A nanobody against an AIG2-like protein

The starting design was a 120-residue nanobody, modelled with its CDR3 loop lying against the target, a gamma-glutamylcyclotransferase AIG2-like domain-containing protein from Pseudomonadota.

Target: MSDKTEYLFSYGTLQDKVVQLANFGRELSGSADAMLGYEQSWVEITDPEVLATSGKTHHPILRPGSDSSVPIPGMVFQITPEELAAADSYEVSDYKRVSVVLQSGIEAWVYVSV

Starting binder: EVQLVESGGGLVQPGGSLRLSCAASGFTFRKYLDHWVRQAPGKGLEWIGRIDSDGSTNYAPSLKSLVTISRDNSKNTLYLQMNSLRAEDTATYYCVRSYRIVIDLFFLHWGQGTTVTVSS

Computed backbone of the complex, before any changes:
Amino acid sequence: MSDKTEYLFSYGTLQDKVVQLANFGRELSGSADAMLGYEQSWVEITDPEVLATSGKTHHPILRPGSDSSVPIPGMVFQITPEELAAADSYEVSDYKRVSVVLQSGIEAWVYVSV
Amino acid sequence: EVQLVESGGGLVQPGGSLRLSCAASGFTFRKYLDHWVRQAPGKGLEWIGRIDSDGSTNYAPSLKSLVTISRDNSKNTLYLQMNSLRAEDTATYYCVRSYRIVIDLFFLHWGQGTTVTVSS
């Protein structure tokens, strides 16, 4: 029996397997799901190197939505508590980690707007 | 224009050693991580390891005793030393530079790859 699984919801780049390998050293196990009660907004990319290499001026970020927001599709991944702590360790000035109940009923962590 | 260019691939005998290089150019921001990744023919991507900006390294457990990643910051060049090569090490090897804002906002820049063939 496993009692040390954390769930992490991704609506962004963590859905890419190479990103998973780079961050976790392994491909993650996950399934399609959605967040409720949030809406997507945008944060301006100001780092010149990120602008140059990504070709993007903005990146998505979630904020609590009003009473009729559309579900936000993504993937829920199973990770360890150690992996979750490592995910928190980077500089995260625009994001905070919160717990939500996904459309499937799974309780998961997600990084959203501060 | 940013570039990563791998070199040093080729044919090598089992049990041999090989050092791969990855020259980076056009990058102006130094807040990044460098990785080596490989793909054997018909297989998925396999992460080998990474080196942080402070020189700290992290390796895939299965490869830890066989590989060494290093970087010469004065030449902006990443290295992968591989020892005791086996047929299963035959692959295309890529260097990858990554930029992380948060776990779910992570950008990758890939080199073109260099092919290593281990065959007797």

Binder Ile103 nestled among target Leu14, Phe24 and Tyr111, while binder Asp104 hydrogen-bonded to the target backbone from Tyr11 to Leu14. Numbering runs sequentially along each chain, without an antibody scheme. Below, substituted residues are the binder's, and the residues they touch are the target's. All structures and outcomes were model-based predictions, untested by experiment.

1. We began with His35→Phe + Ile101→His. His35 had rested on target Ala22, and Ile101 had grazed Tyr90, Glu91 and Val92. Computed against the parent, meaning the best design so far, the pair was negative for binding. No reliable pose emerged to explain why.

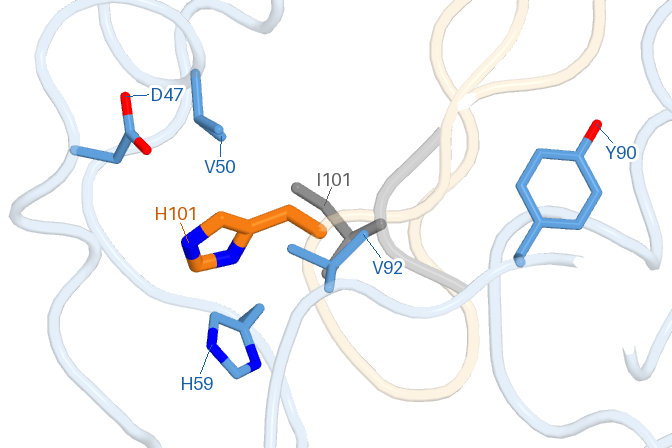
Ile101→His near target His59, Tyr90 and Val92, with the old side chain gray, the new one orange and target residues blue. Here and below, any dashes link polar atoms that lie close in one sampled model; the text counts only contacts that most of the models share.

2. Next came His35→Tyr + Leu105→Tyr. His35 had touched target Ala22; Leu105 had touched His59 and bonded through its backbone to Thr13. This binder was predicted to bind less readily. It could not be placed confidently, so crowding by the larger rings remained a guess.

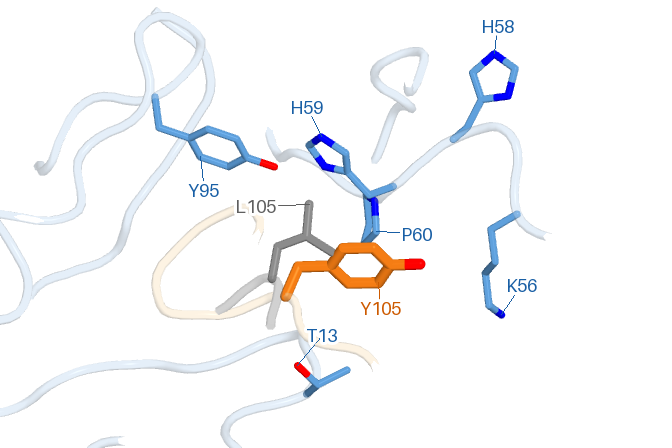
Leu105→Tyr beside target Thr13, His59 and Tyr95.

3. In Ile101→Val + Val102→Gly, the isoleucine had skimmed target Tyr90 through Val92, and the old valine had leaned on Tyr95 and Tyr111. The pair pushed predicted binding upward and became the parent. The pose shifted: Val101 reached His59 and Tyr95, while Gly102 brushed Tyr90 and Glu91. Glycine's flexibility may have let the loop resettle, though neither substitution was isolated.

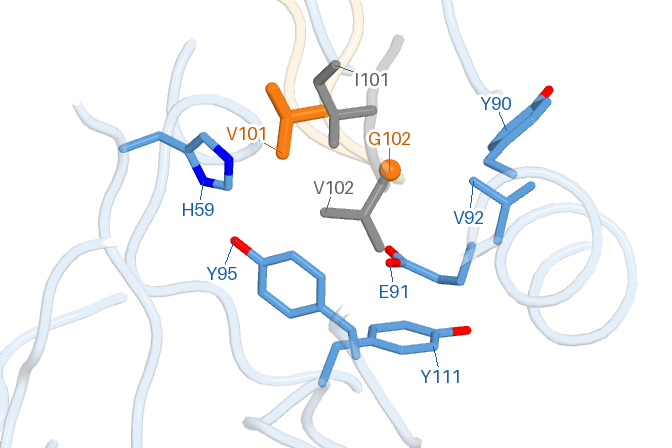
Ile101→Val + Val102→Gly among target His59, Tyr90, Tyr95 and Tyr111.

4. Tyr32→Asn + Gly102→Leu replaced a ring lying on target Glu49 and that glycine near Tyr90 and Glu91. Prediction placed the variant below the parent. Asn32 made no lasting contact, and Leu102 met Tyr95 and Tyr111 in a shifted pose. Binder Val101 lost His59, suggesting that bulk at 102 displaced the loop.

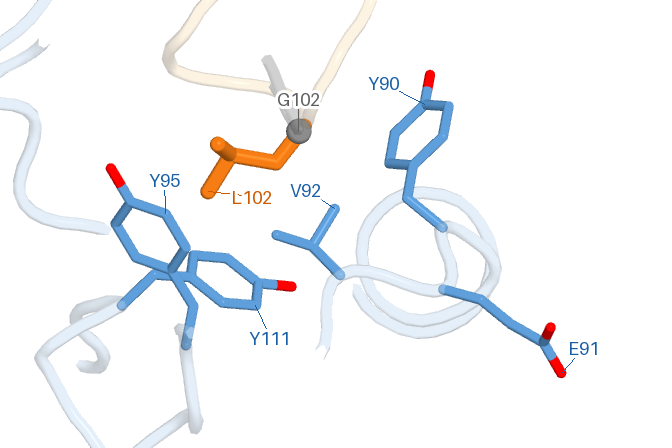
Gly102→Leu near target Tyr90, Tyr95 and Tyr111.

5. In Phe27→Met + Asp104→Leu, Phe27 had lacked a steady partner, whereas Asp104 had hydrogen-bonded to the backbone of target Thr13 and Leu14. Under these substitutions, modelled binding was far worse. No dependable pose emerged, but leucine's side chain cannot accept those bonds, a plausible cause.

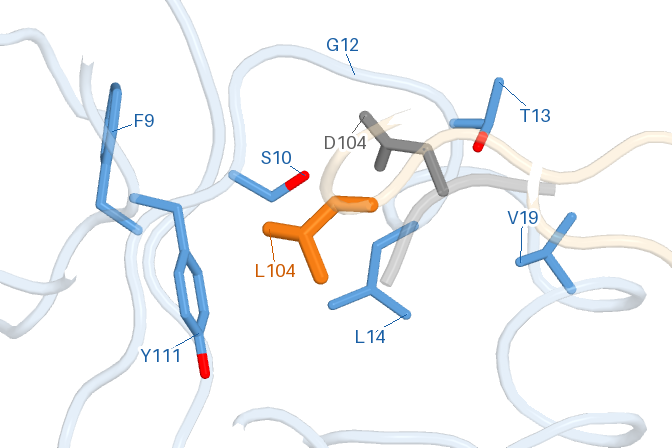
Asp104→Leu beside target Gly12, Thr13 and Leu14.

6. Then came Phe106→Ser + Leu108→Gln. Phe106 had covered target Thr13, Lys56 and His59; Leu108 had grazed Thr53 and Ser54. The computed effect on binding was negative. In the altered pose, Ser106 made only a backbone bond to Thr13, and Gln108 skimmed Val18, Val19 and Ala22. Losing the ring's packing probably contributed.

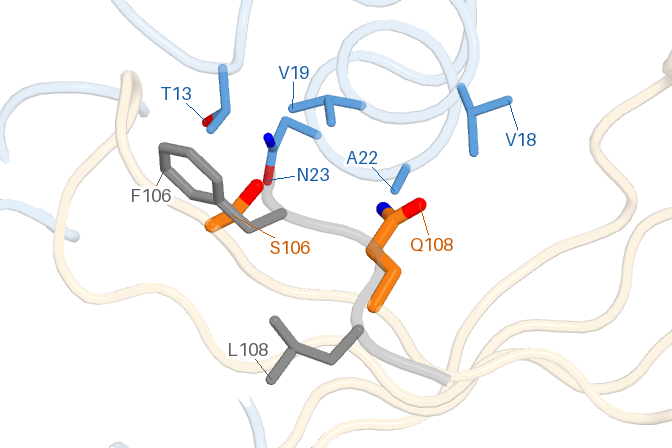
Phe106→Ser + Leu108→Gln near target Thr13, Val18 and Val19, with the old binder laid onto the new pose.

7. Arg100→Ile + Ile103→Asn removed an arginine that bonded to target Asn23 and lay against Tyr90, plus an isoleucine touching Leu14, Ala87 and Tyr111. The binder was expected to bind about as before, so the parent stayed. Ile100 kept Tyr90, and Asn103 bonded to the Ala87 backbone. The pose moved, and a new salt bridge from binder Lys31 to target Glu91 perhaps offset the losses.

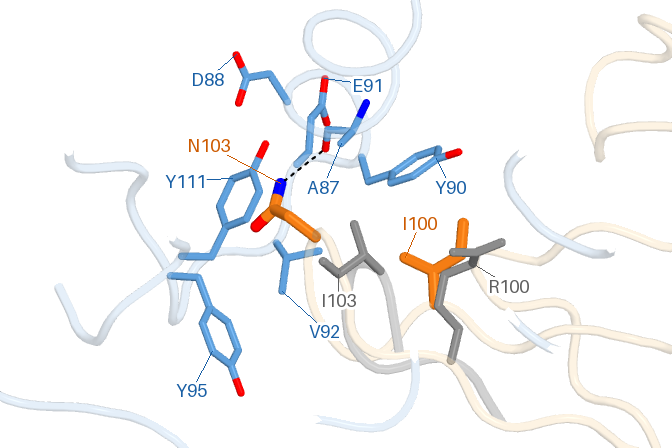
Arg100→Ile + Ile103→Asn among target Ala87, Tyr90 and Tyr111.

8. In Asn58→Ile + Ile103→Leu, Asn58 had held no steady contact, while Ile103 had sat against target Leu14, Ala87 and Tyr111. Predicted binding went sharply upward, and both were carried forward. Leu103 fitted among Leu14, Asn23, Phe24, Ala87 and Tyr90; Ile58 lightly touched the area around Ala22. Either could have improved nonpolar packing.

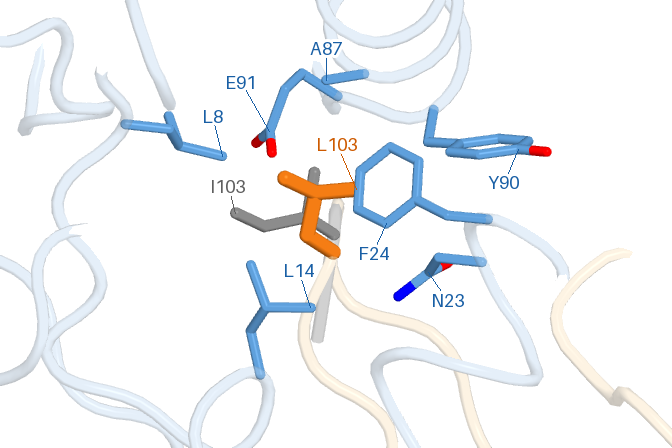
Ile103→Leu among target Leu14, Phe24, Ala87 and Tyr90.

9. Val101→His + Leu103→Ala changed the valine on target His59 and Tyr95 and the leucine in that pocket. The prediction fell far below the parent. His101 kept both partners and added Val92, but Ala103 packed only against Tyr111, probably leaving the pocket underfilled.

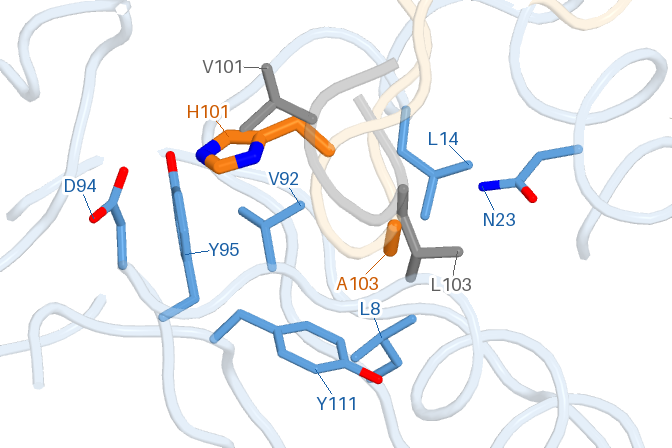
Val101→His + Leu103→Ala near target Leu14, Tyr95 and Tyr111.

10. Leu103→Val + Phe107→Tyr altered the same pocket residue and a ring resting on target Val18. Here, modelled binding was worse. Val103 retained Leu14 and Ala87 but lost Phe24 and Tyr90, and Tyr107 only brushed Val18 and Val19. Looser packing at either site could have been responsible.

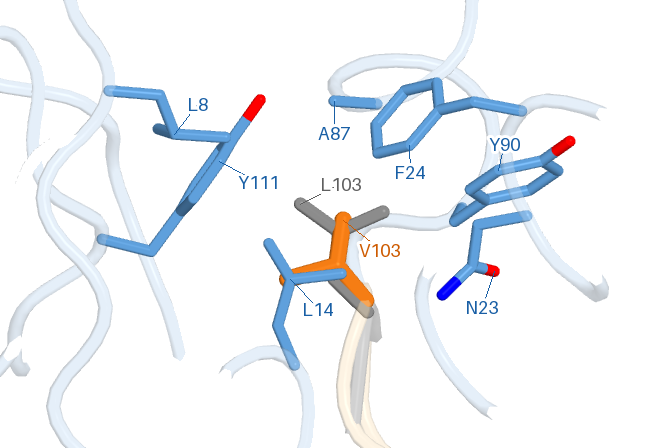
Leu103→Val among target Leu14, Phe24 and Ala87.

11. Arg100→Lys + Leu103→Phe exchanged the arginine on target Asn23 and Tyr90, along with the pocket leucine. Computed against the parent, this was unfavorable. Lys100 kept both contacts. Phe103 reached Leu8 and Tyr111 but lost Tyr90 and the backbone bond to Glu91, perhaps because the ring fitted awkwardly.

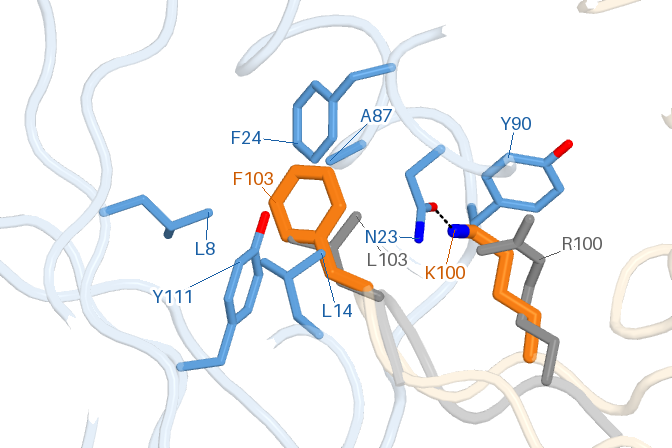
Arg100→Lys + Leu103→Phe near target Leu8, Asn23 and Tyr90.

12. In Arg50→Thr + Asp104→Ser, both old residues had hydrogen-bonded to the target backbone, Arg50 at Ala22 and Asp104 at Thr13 and Leu14. The variant was predicted to bind far less readily. Thr50 scarcely reached Ala22, and Ser104 merely rested on Thr13. The missing bonds likely mattered.

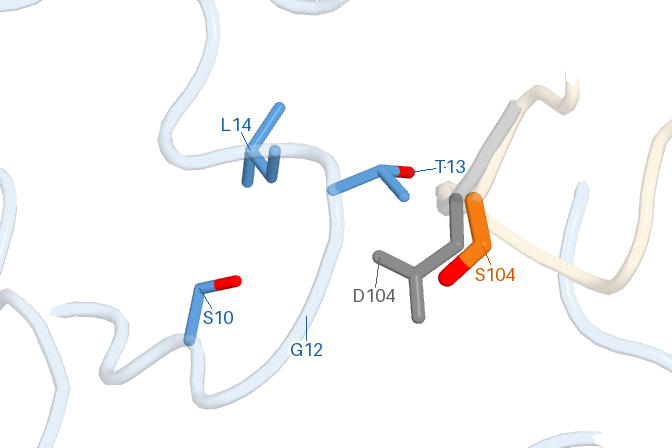
Asp104→Ser beside target Ser10, Gly12, Thr13 and Leu14.

13. Phe29→Ser + Leu103→Ile removed a ring from target Asp47, Glu49 and Val50 and restored isoleucine to the Leu14 pocket. This moved predicted binding upward, giving a new parent. Ser29 had no stable partner, and Ile103 touched Leu14, Ala87 and Tyr111. The contacts offered no clear explanation, though an oily ring may have suited that acidic patch poorly.

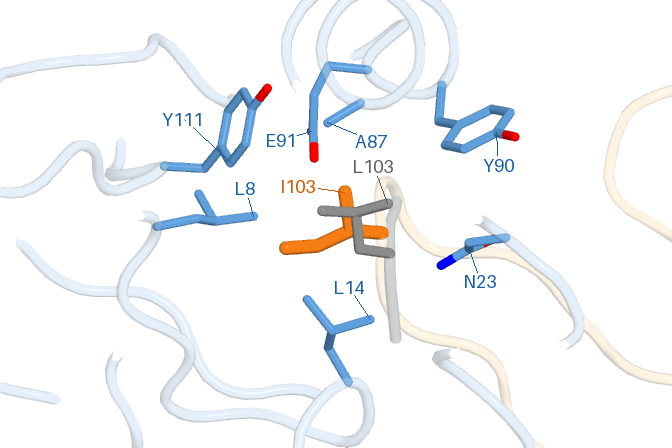
Leu103→Ile among target Leu14, Ala87 and Tyr111.

14. In Tyr59→Phe + Tyr99→Gly, Tyr59 had grazed target Gly25, while Tyr99 had spanned Ile45, Asp47 and Val50. Modelling put the pair far below the parent, without a trustworthy pose. Removing the whole ring at 99 seemed the likelier cause.

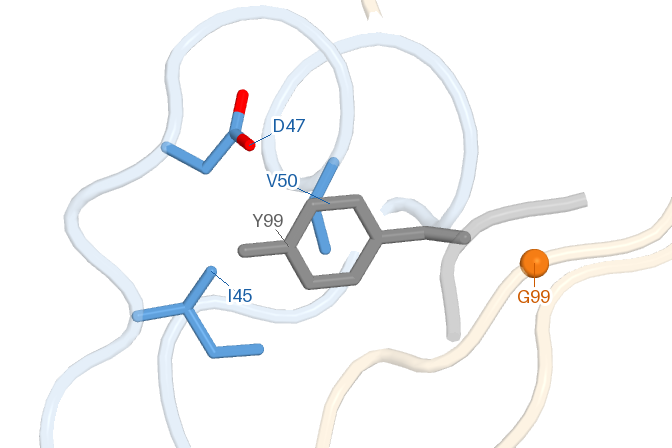
Tyr99→Gly beside target Ile45, Asp47 and Val50.

15. Phe106→Ile + Phe107→Leu replaced two rings, the first on target Thr13, Ile45, Thr57 and His59, the second on Val18. With these, expected binding was worse. Ile106 touched Lys56 and His59, and Leu107 held nothing steadily, suggesting that the smaller side chains covered these surfaces less well.

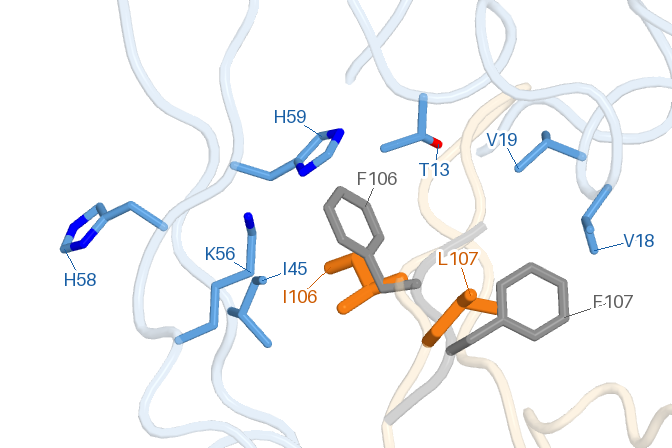
Phe106→Ile + Phe107→Leu near target Thr13, Val18 and His59.

16. In Gly26→Arg + Arg50→Met, Gly26 had skimmed target Glu49, and Arg50 had bonded to the Ala22 backbone. The computed result was essentially flat, and the parent stayed. Arg26 found no steady partner, and Met50 just brushed Ala22. Either that bond was dispensable, or a new salt bridge from binder Arg97 to target Glu49 may have compensated.

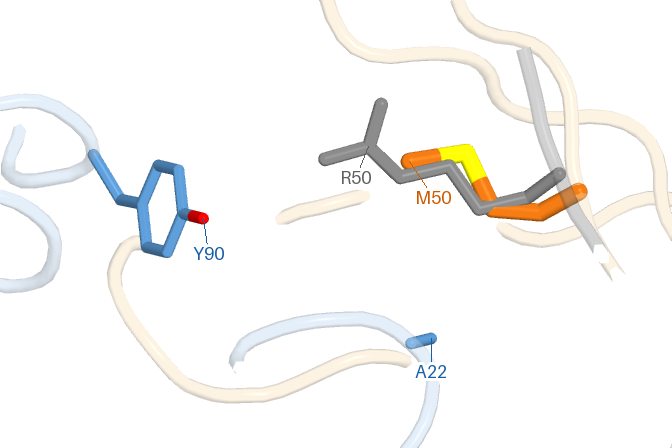
Arg50→Met near target Ala22 and Tyr90.

17. Arg100→Ser + Gly102→Val changed the arginine on target Asn23 and Tyr90 and the glycine beside Tyr90 and Glu91. This binder was expected to bind much less readily. Its pose was uncertain, though a cost for bulk at 102 would fit rounds 3 and 4.

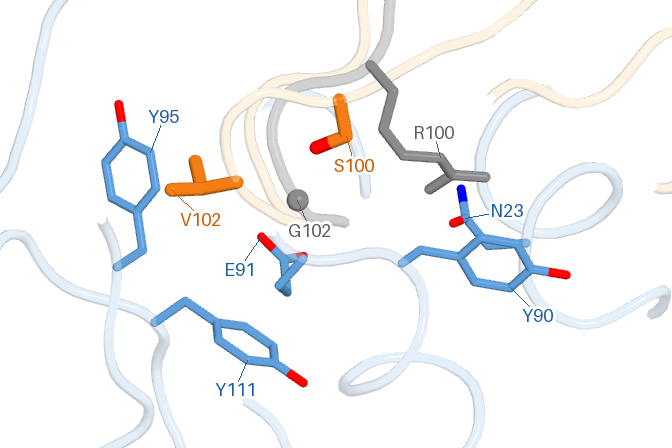
Arg100→Ser + Gly102→Val near target Asn23, Tyr90 and Glu91.

18. Arg100→Lys + Leu105→Val replaced that same arginine and a leucine that touched target Val19 and bonded through its backbone to Thr13. Predicted binding went steeply downward. Val105 kept both contacts, but Lys100 held only Tyr90, and binder Ile103 lost Ala87 and Glu91. Small substitutions may have disturbed the wider loop.

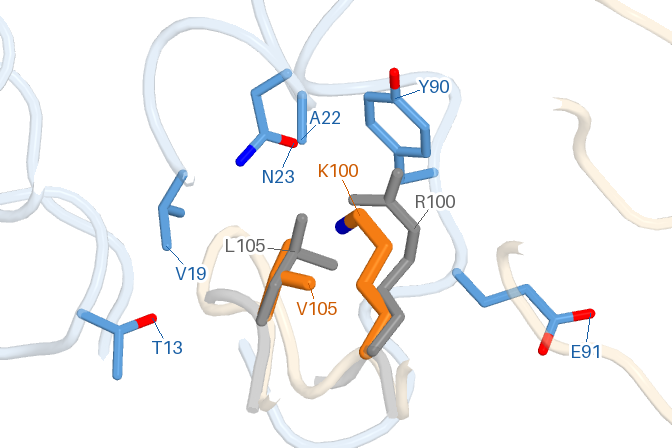
Arg100→Lys + Leu105→Val near target Thr13, Val19, Asn23 and Tyr90.

The best design came from round 13 and carried Phe29→Ser + Asn58→Ile + Ile101→Val + Val102→Gly. It had a confidently modelled interface and was predicted to bind far better than the start.

Final binder: EVQLVESGGGLVQPGGSLRLSCAASGFTSRKYLDHWVRQAPGKGLEWIGRIDSDGSTIYAPSLKSLVTISRDNSKNTLYLQMNSLRAEDTATYYCVRSYRVGIDLFFLHWGQGTTVTVSS

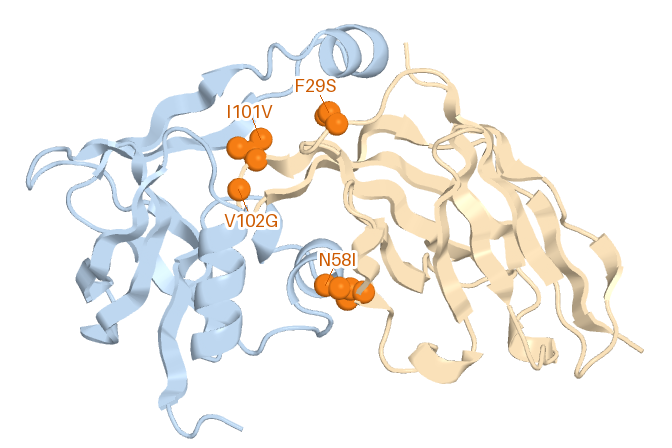
The whole final complex, with the target pale blue, the binder pale orange and side chains that differ from the start as orange spheres.

So what did this target want? Substitutions came in pairs, so each preference was an inference. The predictions favored an interface carried by CDR3, with Asp104 bonding to the backbone of target Thr13 and Leu14, and isoleucine or leucine at 103 in the neighboring pocket. They favored Val101 followed by a flexible Gly102, and aromatic rings at 99, 106 and 107 over target Val50, His59 and Val18, respectively. Arginine at 100 suited target Asn23 and Tyr90, although isoleucine there was tolerated alongside Asn103. They disfavored variants that replaced Asp104, added bulk at 102, put alanine, valine or phenylalanine at 103, or stripped away those aromatic rings.